# A minibinder against an archaeal GINS protein

A tryptophan on one of the target's helices marked this site, with a loop, two strands and the helix of the starting binder gathered around it. The target was a GINS subunit domain-containing protein from Candidatus Hadarchaeia, and the binder a 65-residue miniprotein. All structures and binding outcomes here were computed by a prediction model, and none was measured at the bench.

Target sequence: MKTKVHILKEVPEIKLVRRQLGSFARGDEVELWTWDAIVLERHGVAESVQKLEPAELRKLILAEERNLSIEPLPDDFYRLAAQRISILREAGKSKRADELREQILALVEIRLPKLLRLALSPGEALDLPVEEHFLINRLADTLDGWIERLSALLERSGEEVEKHEPGKSVQRIAGDETNIQKSGIPSP

Starting binder: MKINVEDFKGKVIPFEDDGMALKVVDIDPARKGVFVVFKHKGRPISWSFMTYEEFEEFLKEVEIQ

Backbone model:
């Protein structure tokens, strides 16, 4: 997937093994492969065009608290949050960075029960961050496997009880001991 | 076929001298892609979902670096 970034500092043409990257001027907006964008962002020469604004985050938290259904979030929501926190720390605004981190974690805590419900009853396509999509897939697989094991046990138990209970006639006599004394009787 | 996506599950692929790497965390056949985590010096920094085609493109660009 290509992502759009805003160039913060002039980037000269960089020759890569199979292609060239750049040149880019300060102020350009360019689409890059995700791995290229991450490298430029780490060096402080680019940033995501999409930004997480504090007022929008507050609105998201309120909406999440008021709704039983999970609110949509962009695919890269947590990456944008992490970038915002990092920018605040580099600007010497560590208290604000910590406040933002706590707000994001609070949002996650509100969302987590809703994500668990989605894993139990997967809906159609939802706009979730990639991290949450991965979580739901893992939870759903685990829960499906557990339910399958339980269902198989309950089917065997039901079949065994039915074979056990034919008072009678249908006691598990063959291959079993003739003196069936469990509970003293075969029930149907 | 030299590239079987299933063989990469759990693999960590370096892609820059600066300690950058990509870990293939899981395969999603239904969406025909992979969940990946970009790391720097062993620390996770970002998650992404790549289609099989995008993942093959990534592999082509990093195997020679």
């Amino acid at each position: 997937m290509k992502t759009k970034v805003h160039i913060l500092k002039e980037v000269p043409e960089i020759k890569l093994v199979r292609r060239q990257l750049g040149s880019f001027a300060r102020g350009d907006e360019v689409e890059l492969w995700t791995w290229d964008a991450i490298v430029l962002e780490r060096h402080g020469v680019a940033e995501s065009v999409q930004k997480l604004e504090p007022a929008e985050l507050r609105k998201l938290i309120l909406a999440e608290e008021r709704n039983l259904s999970i609110e949509p979030l962009p695919d890269d929501f947590y990456r944008l949050a992490a970038q915002r926190i990092s920018i605040l720390r580099e600007a010497g605004k560590s208290k604000r960075a910590d406040e933002l981190r706590e707000q994001i974690l609070a949002l996650v805590e509100i969302r987590l029960p809703k994500l668990l419900r989605l894993a139990l009853s997967p809906g159609e396509a939802l706009d979730l961050p990639v991290e949450e999509h991965f979580l739901i897939n893992r939870l759903a697989d685990t829960l499906d496997g557990w339910i399958e094991r339980l269902s198989a046990l309950l089917e065997r138990s039901g079949e065994e009880v039915e074979k056990h209970e034919p008072g009678k006639s249908v006691q598990r006599i063959a291959g079993d001991e003739t003196n069936i004394q469990k509970s003293g009787i075969p029930s149907p | 076929m030299k590239i079987n996506v299933e063989d990469f599950k759990g693999k960590v692929i370096p892609f820059e001298d600066d300690g950058m790497a990509l870990k293939v965390v899981d395969i999603d056949p239904a969406r025909k892609g992979v969940f990946v985590v970009f790391k720097h010096k062993g620390r996770p920094i970002s998650w992404s979902f790549m289609t099989y085609e995008e993942f093959e493109e990534f592999l082509k660009e990093v195997e020679i670096q």

That tryptophan, target W35, shared its helix with I38, V39, R42 and H43. The target also offered a second helical patch around V130, H133 and F134, and a loop bearing R18 and R19. Each variant was made from the parent sequence, meaning the best design up to that point.

## The binder's helix and loops

The first variant, E57->Y/K60->E, changed two residues of the binder helix. E57 had rested on target W33 and W35, and K60 had made a backbone hydrogen bond with target R18. Adding the pair was predicted to leave binding about the same. The tyrosine met the same tryptophans and E60 formed a salt bridge with R18, while binder E61 lost its packing on W35, so gains and losses may have cancelled.

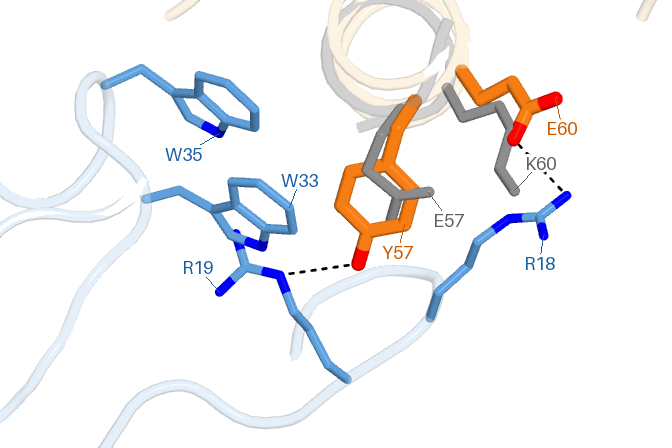
E57->Y/K60->E beside target R18, R19, W33 and W35, with old side chains gray, new ones orange and target residues blue. Throughout, dashed lines are the polar contacts of just the one model drawn; the text goes by what most predictions agree on, which may be fewer bonds.

In F58->L/I64->V, binder F58 had leaned from the helix onto target W35, while loop residue I64 had no lasting contact. For this variant, predicted affinity fell relative to the parent sequence. Leucine still reached W35, but binder E57 and E61 no longer packed there, and E16 left target V39. The missing ring seemed the likelier cause, though the swaps came together.

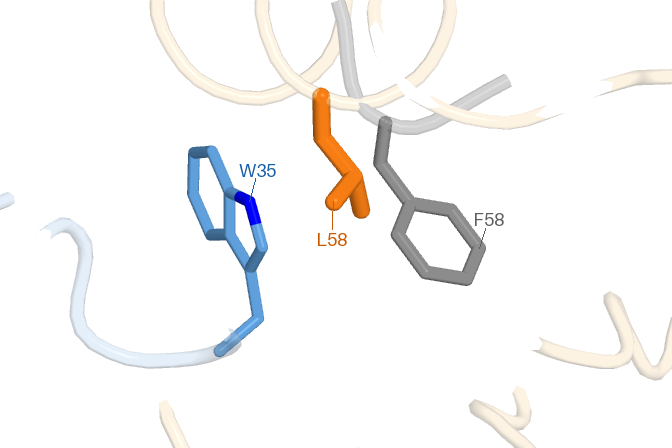
F58->L beside target W35.

K9->N replaced a binder loop lysine that sat near the like-charged target R138. With the parent sequence as the baseline, the swap kept computed affinity about level. Asparagine made no steady contact, and binder S46 slipped off target R79. Any repulsion from the lysine had probably cost little.

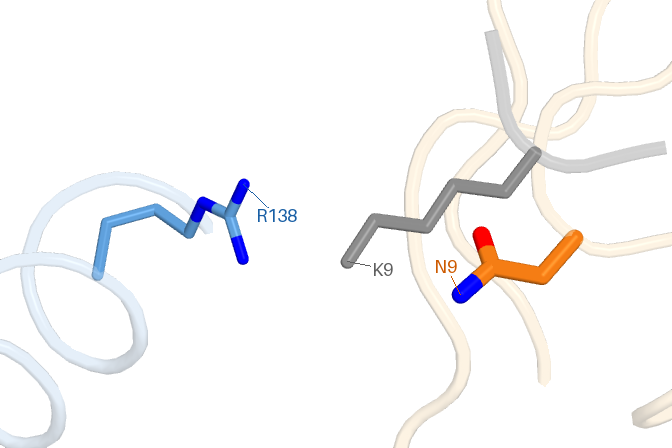
K9->N beside target R138.

E16->D/I64->V shortened two binder loop residues, of which only E16 had held a contact, with target V39. Together they made no real difference to modelled binding. Aspartate only grazed V39, V64 stayed free, and binder E61 lost its packing on target W35. This made I64->V a less likely explanation for the earlier loss.

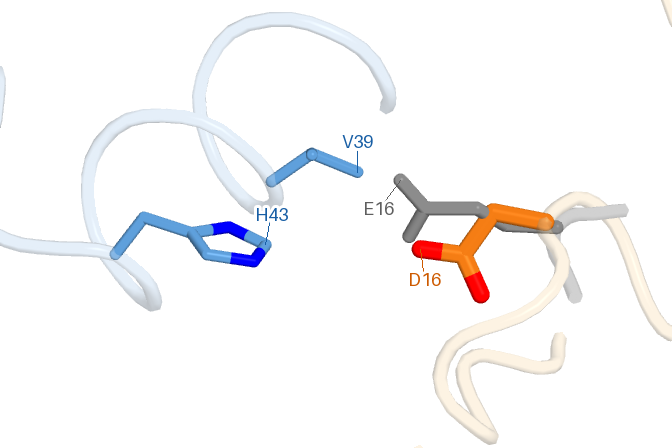
E16->D beside target V39 and H43.

## The sheet and the edges of the site

F35->D altered the binder's third strand, where F35 had lain against target V130, H133 and F134. Predicted affinity for this variant fell sharply, and the binder could no longer be placed with confidence. There were thus no new contacts to read, but exchanging a ring for a carboxylate on a largely nonpolar patch would plausibly both lose packing and bury a charge.

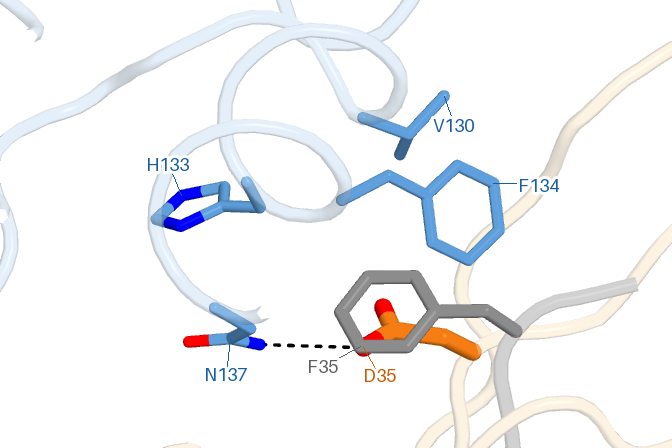
F35->D with target V130, H133, F134 and N137.

E61->H replaced a binder helix glutamate that had formed a salt bridge with target R19 and a hydrogen bond with W35, packing on both, close to the like charge of target D36. Against the parent sequence, the swap held expected affinity near baseline. Histidine kept the W35 hydrogen bond, touched R19, W33 and W35, and made a backbone hydrogen bond with R19. These contacts, with relief from D36, may have offset the lost salt bridge.

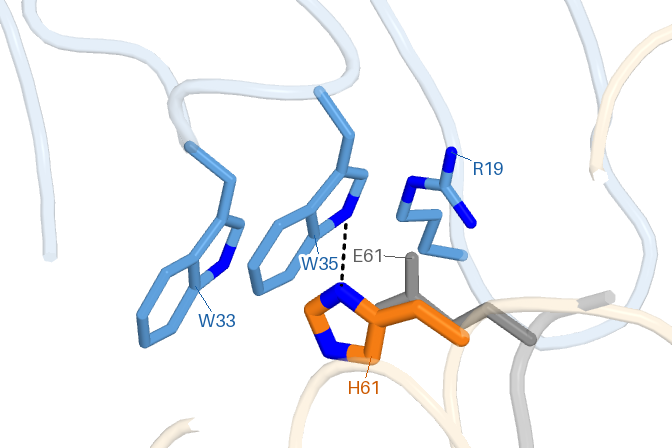
E61->H beside target R19, W33 and W35.

I45->L/S46->D changed neighbors on the binder's fourth strand. I45 had brushed target I38 and R42, and S46 had rested on target R79. Adding both swaps weakened predicted binding. L45 skimmed only I38, D46 lay against I38 and R79, and binder E61 lost its packing on target W35. A carboxylate beside isoleucine, with no salt bridge to repay its desolvation, could have been costly, but neither swap was tested alone.

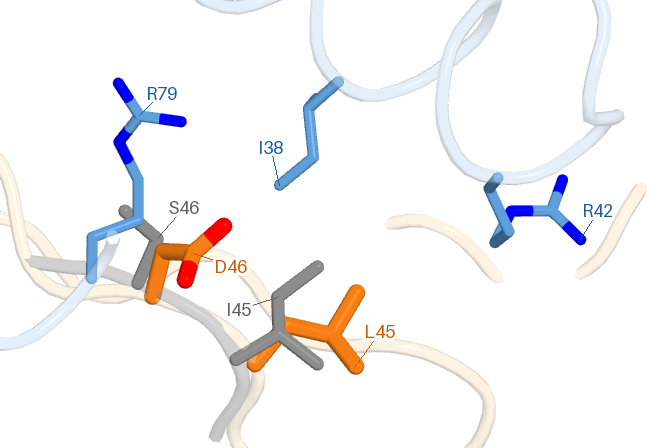
I45->L/S46->D beside target I38, R42 and R79.

Next along that strand came W47->M, where the binder's tryptophan had covered target E131 and F134. Computed affinity rose, and this variant became the parent sequence. Methionine kept both contacts and added target V130, perhaps because a flexible chain followed the surface more closely than a rigid indole.

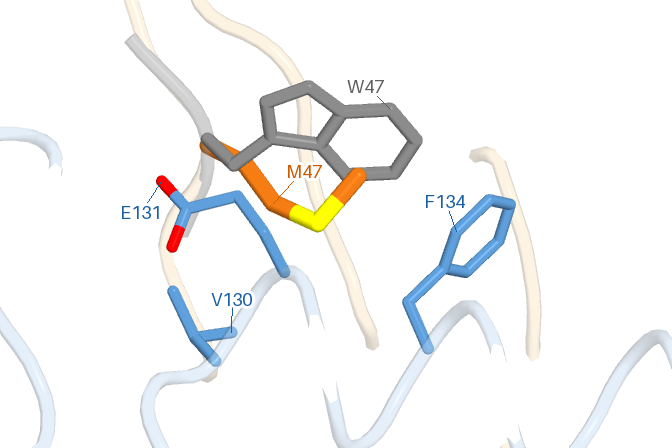
W47->M beside target V130, E131 and F134.

## Around target W35 and H133

F38->L/F58->V replaced two binder rings that met target W35, with F38, on the third strand, also touching target T34 and I38. Relative to the new parent sequence, the pair lowered predicted affinity. L38 retained only W35, while V58 touched W33 and W35. Binder L22 gained W35, and S48 and M50 gained target M1, but binder H40 let go of target R42 and E54 lost its hydrogen bond to M1. The smaller side chains seemed to let the interface shift, though the blame could not be divided.

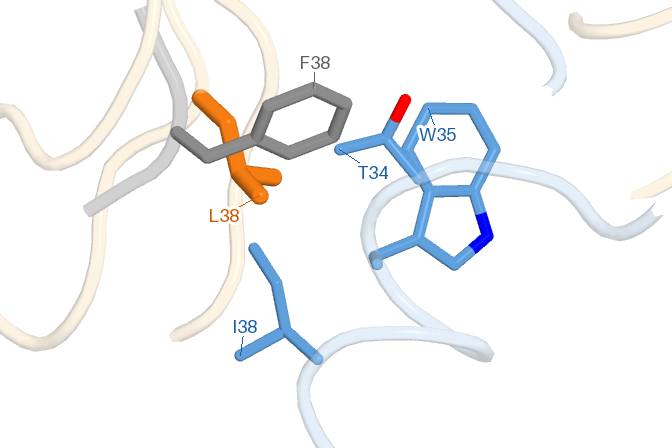
F38->L beside target T34, W35 and I38.

S48->A removed a hydroxyl from the binder's fourth strand, where serine had only just reached target T34 and V130. The swap left modelled binding essentially unchanged. Alanine was equally marginal, although binder F15 picked up target V39. The hydroxyl apparently contributed little.

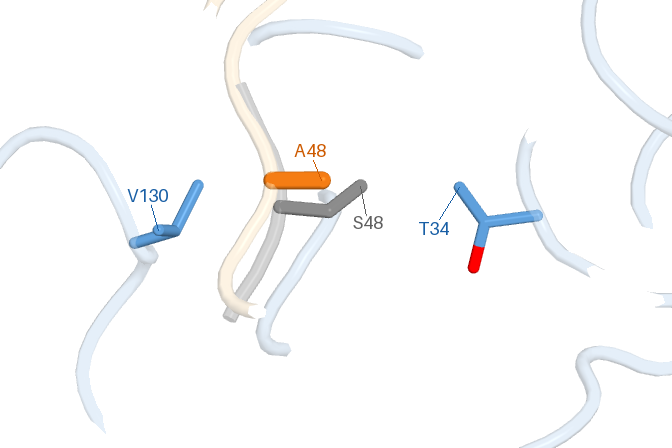
S48->A beside target T34 and V130.

F35->W/M47->W put two tryptophans where binder F35 had touched target V130, H133 and F134, and M47 had touched V130, E131 and F134. For this variant, expected affinity dropped steeply, and no reliable binding geometry emerged. Since the starting design had accommodated W47, the likely trouble was at binder position 35, where an indole may have been too bulky.

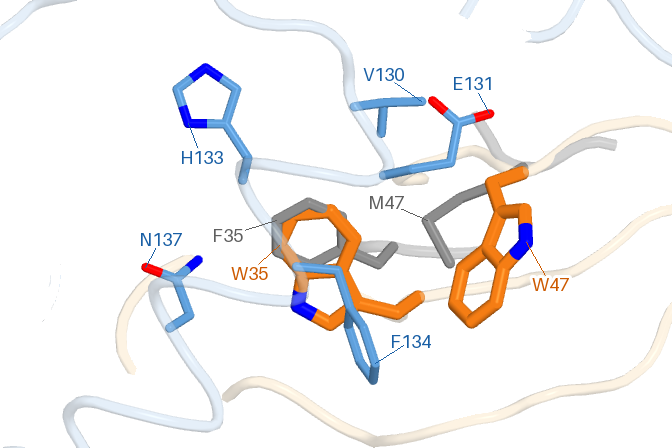
F35->W/M47->W with target V130, E131, H133, F134 and N137.

F15->L/R31->S changed two binder loop residues, F15 lying on target W35 and R31 on target H133. Compared with the parent sequence, the pair greatly lowered predicted affinity. The binder's placement was too uncertain for contacts to explain the result, and either swap, or both, could have been responsible.

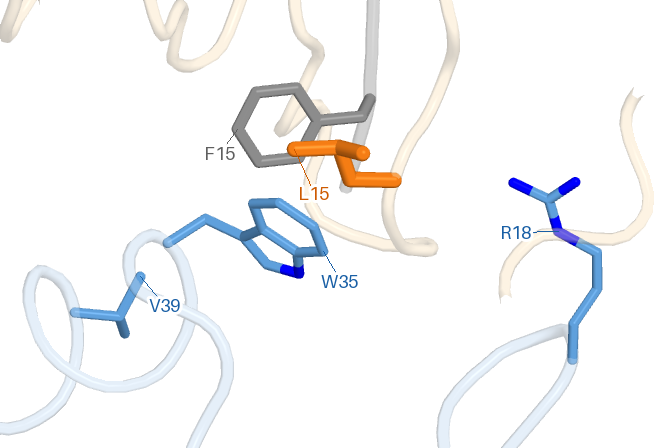
F15->L with target R18, W35 and V39.

## The target's W35 helix and arginine loop

In M20->F/R43->E, binder M20 had reached from the second strand to target V39 and R42, while binder R43, on the fourth, had no steady partner. Adding these swaps tightened predicted binding, and both joined M47 in the parent sequence. F20 spread across target I38, V39, R42 and H43, and E43 formed a salt bridge with R42. Binder F15 also gained V39, and D18 a hydrogen bond to H43. Broader packing and complementary charge were both plausible contributors.

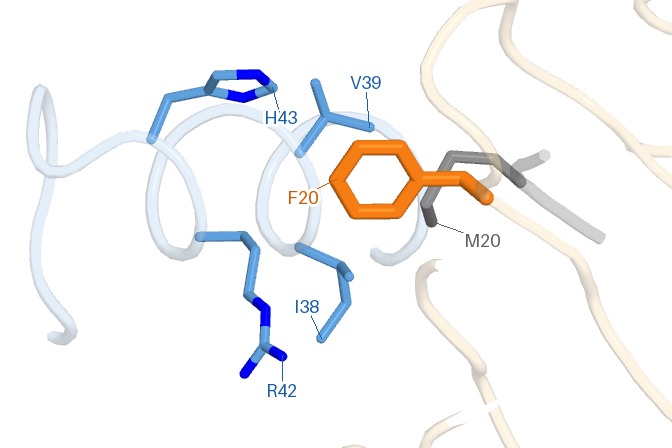
M20->F beside target I38, V39, R42 and H43.

F20->L/F58->L exchanged that new binder ring, and the one at position 58 on target W35, for leucines. Computed affinity for the variant fell below that of the parent sequence. L20 held only target V39, while L58 still met W35. Binder F15 lost V39, D18 its bond to H43, and E57 its packing on W35. Leucine probably covered too little surface at one or both positions.

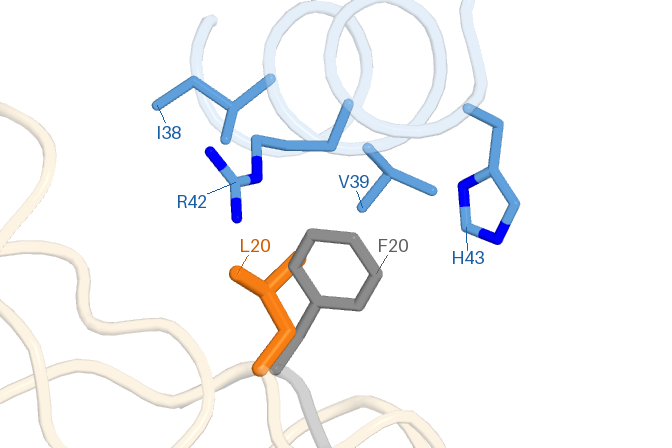
F20->L beside target I38, V39, R42 and H43.

F58->V then changed only the binder helix ring resting on target W35. With the parent sequence as the baseline, it lowered predicted affinity. Valine touched target W33 and W35, and binder L22, I45 and M50 gained W35, I38 and W33 respectively. However, binder F15 lost V39, F20 lost I38, and D18 lost its bond to H43. Here the cost belonged to position 58, suggesting that its ring helped seat the binder along the whole target helix.

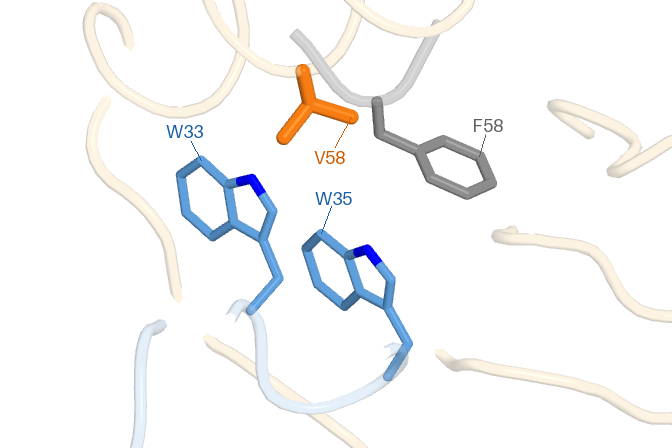
F58->V beside target W33 and W35.

S46->Q/E61->D lengthened the binder strand residue lying on target R79 and shortened the helix residue paired with target R19. Adding the two strengthened modelled binding, and both were kept. Q46 touched target I38 as well as R79, without the charge that aspartate had brought there. D61 formed salt bridges with both R18 and R19 and a hydrogen bond with W35. Either swap might have supplied the gain.

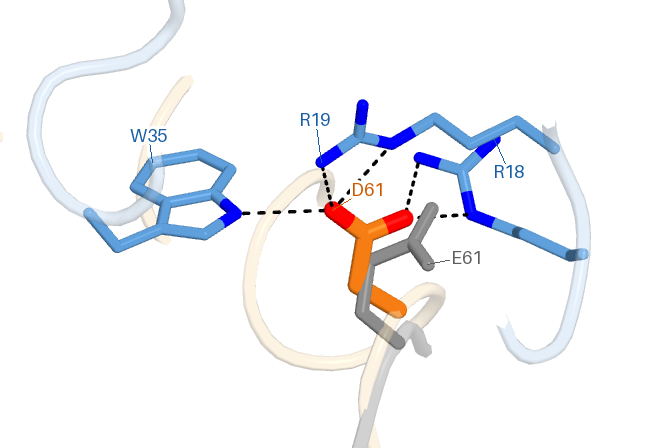
E61->D beside target R18, R19 and W35.

## The whole interface

That last variant was the best overall, carrying M20->F/R43->E/S46->Q/W47->M/E61->D. It was predicted to bind far better than the starting design, with a confidently modelled interface.

Final binder: MKINVEDFKGKVIPFEDDGFALKVVDIDPARKGVFVVFKHKGEPIQMSFMTYEEFEEFLKDVEIQ

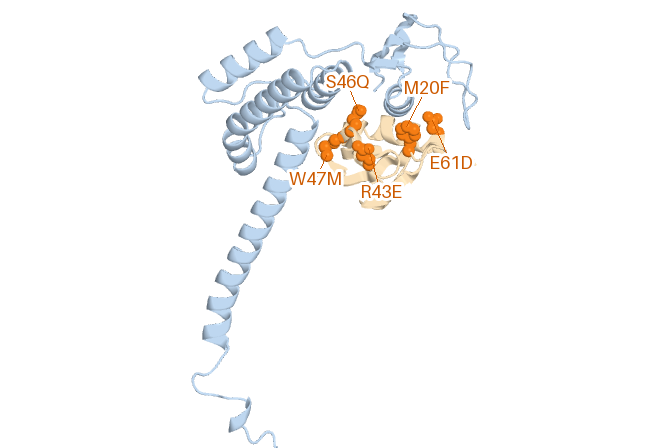
The final complex, with the target pale blue, the binder pale orange and side chains that differ from the start as orange spheres.

The predictions favored a binder that laid phenylalanines along the target's W35 helix, with binder F15, F38 and F58 around the tryptophan and F20 over target I38, V39, R42 and H43. The evidence was cleanest for F58, as the others changed only in pairs. On the patch around target F134, they favored phenylalanine at binder position 35 and flexible methionine over tryptophan at 47.

Around this core, the favored design set acidic side chains where they could pair with target arginines, binder E43 with R42 and D61 with R18 and R19, and placed neutral Q46 against target I38 and R79, though none of these was tested singly. A new salt bridge did not guarantee a predicted gain, as the variant with binder E60 showed. The changes to avoid, on these predictions, were smaller aliphatic residues in place of the interface phenylalanines, aspartate or tryptophan at binder position 35, and possibly a negative charge beside target I38.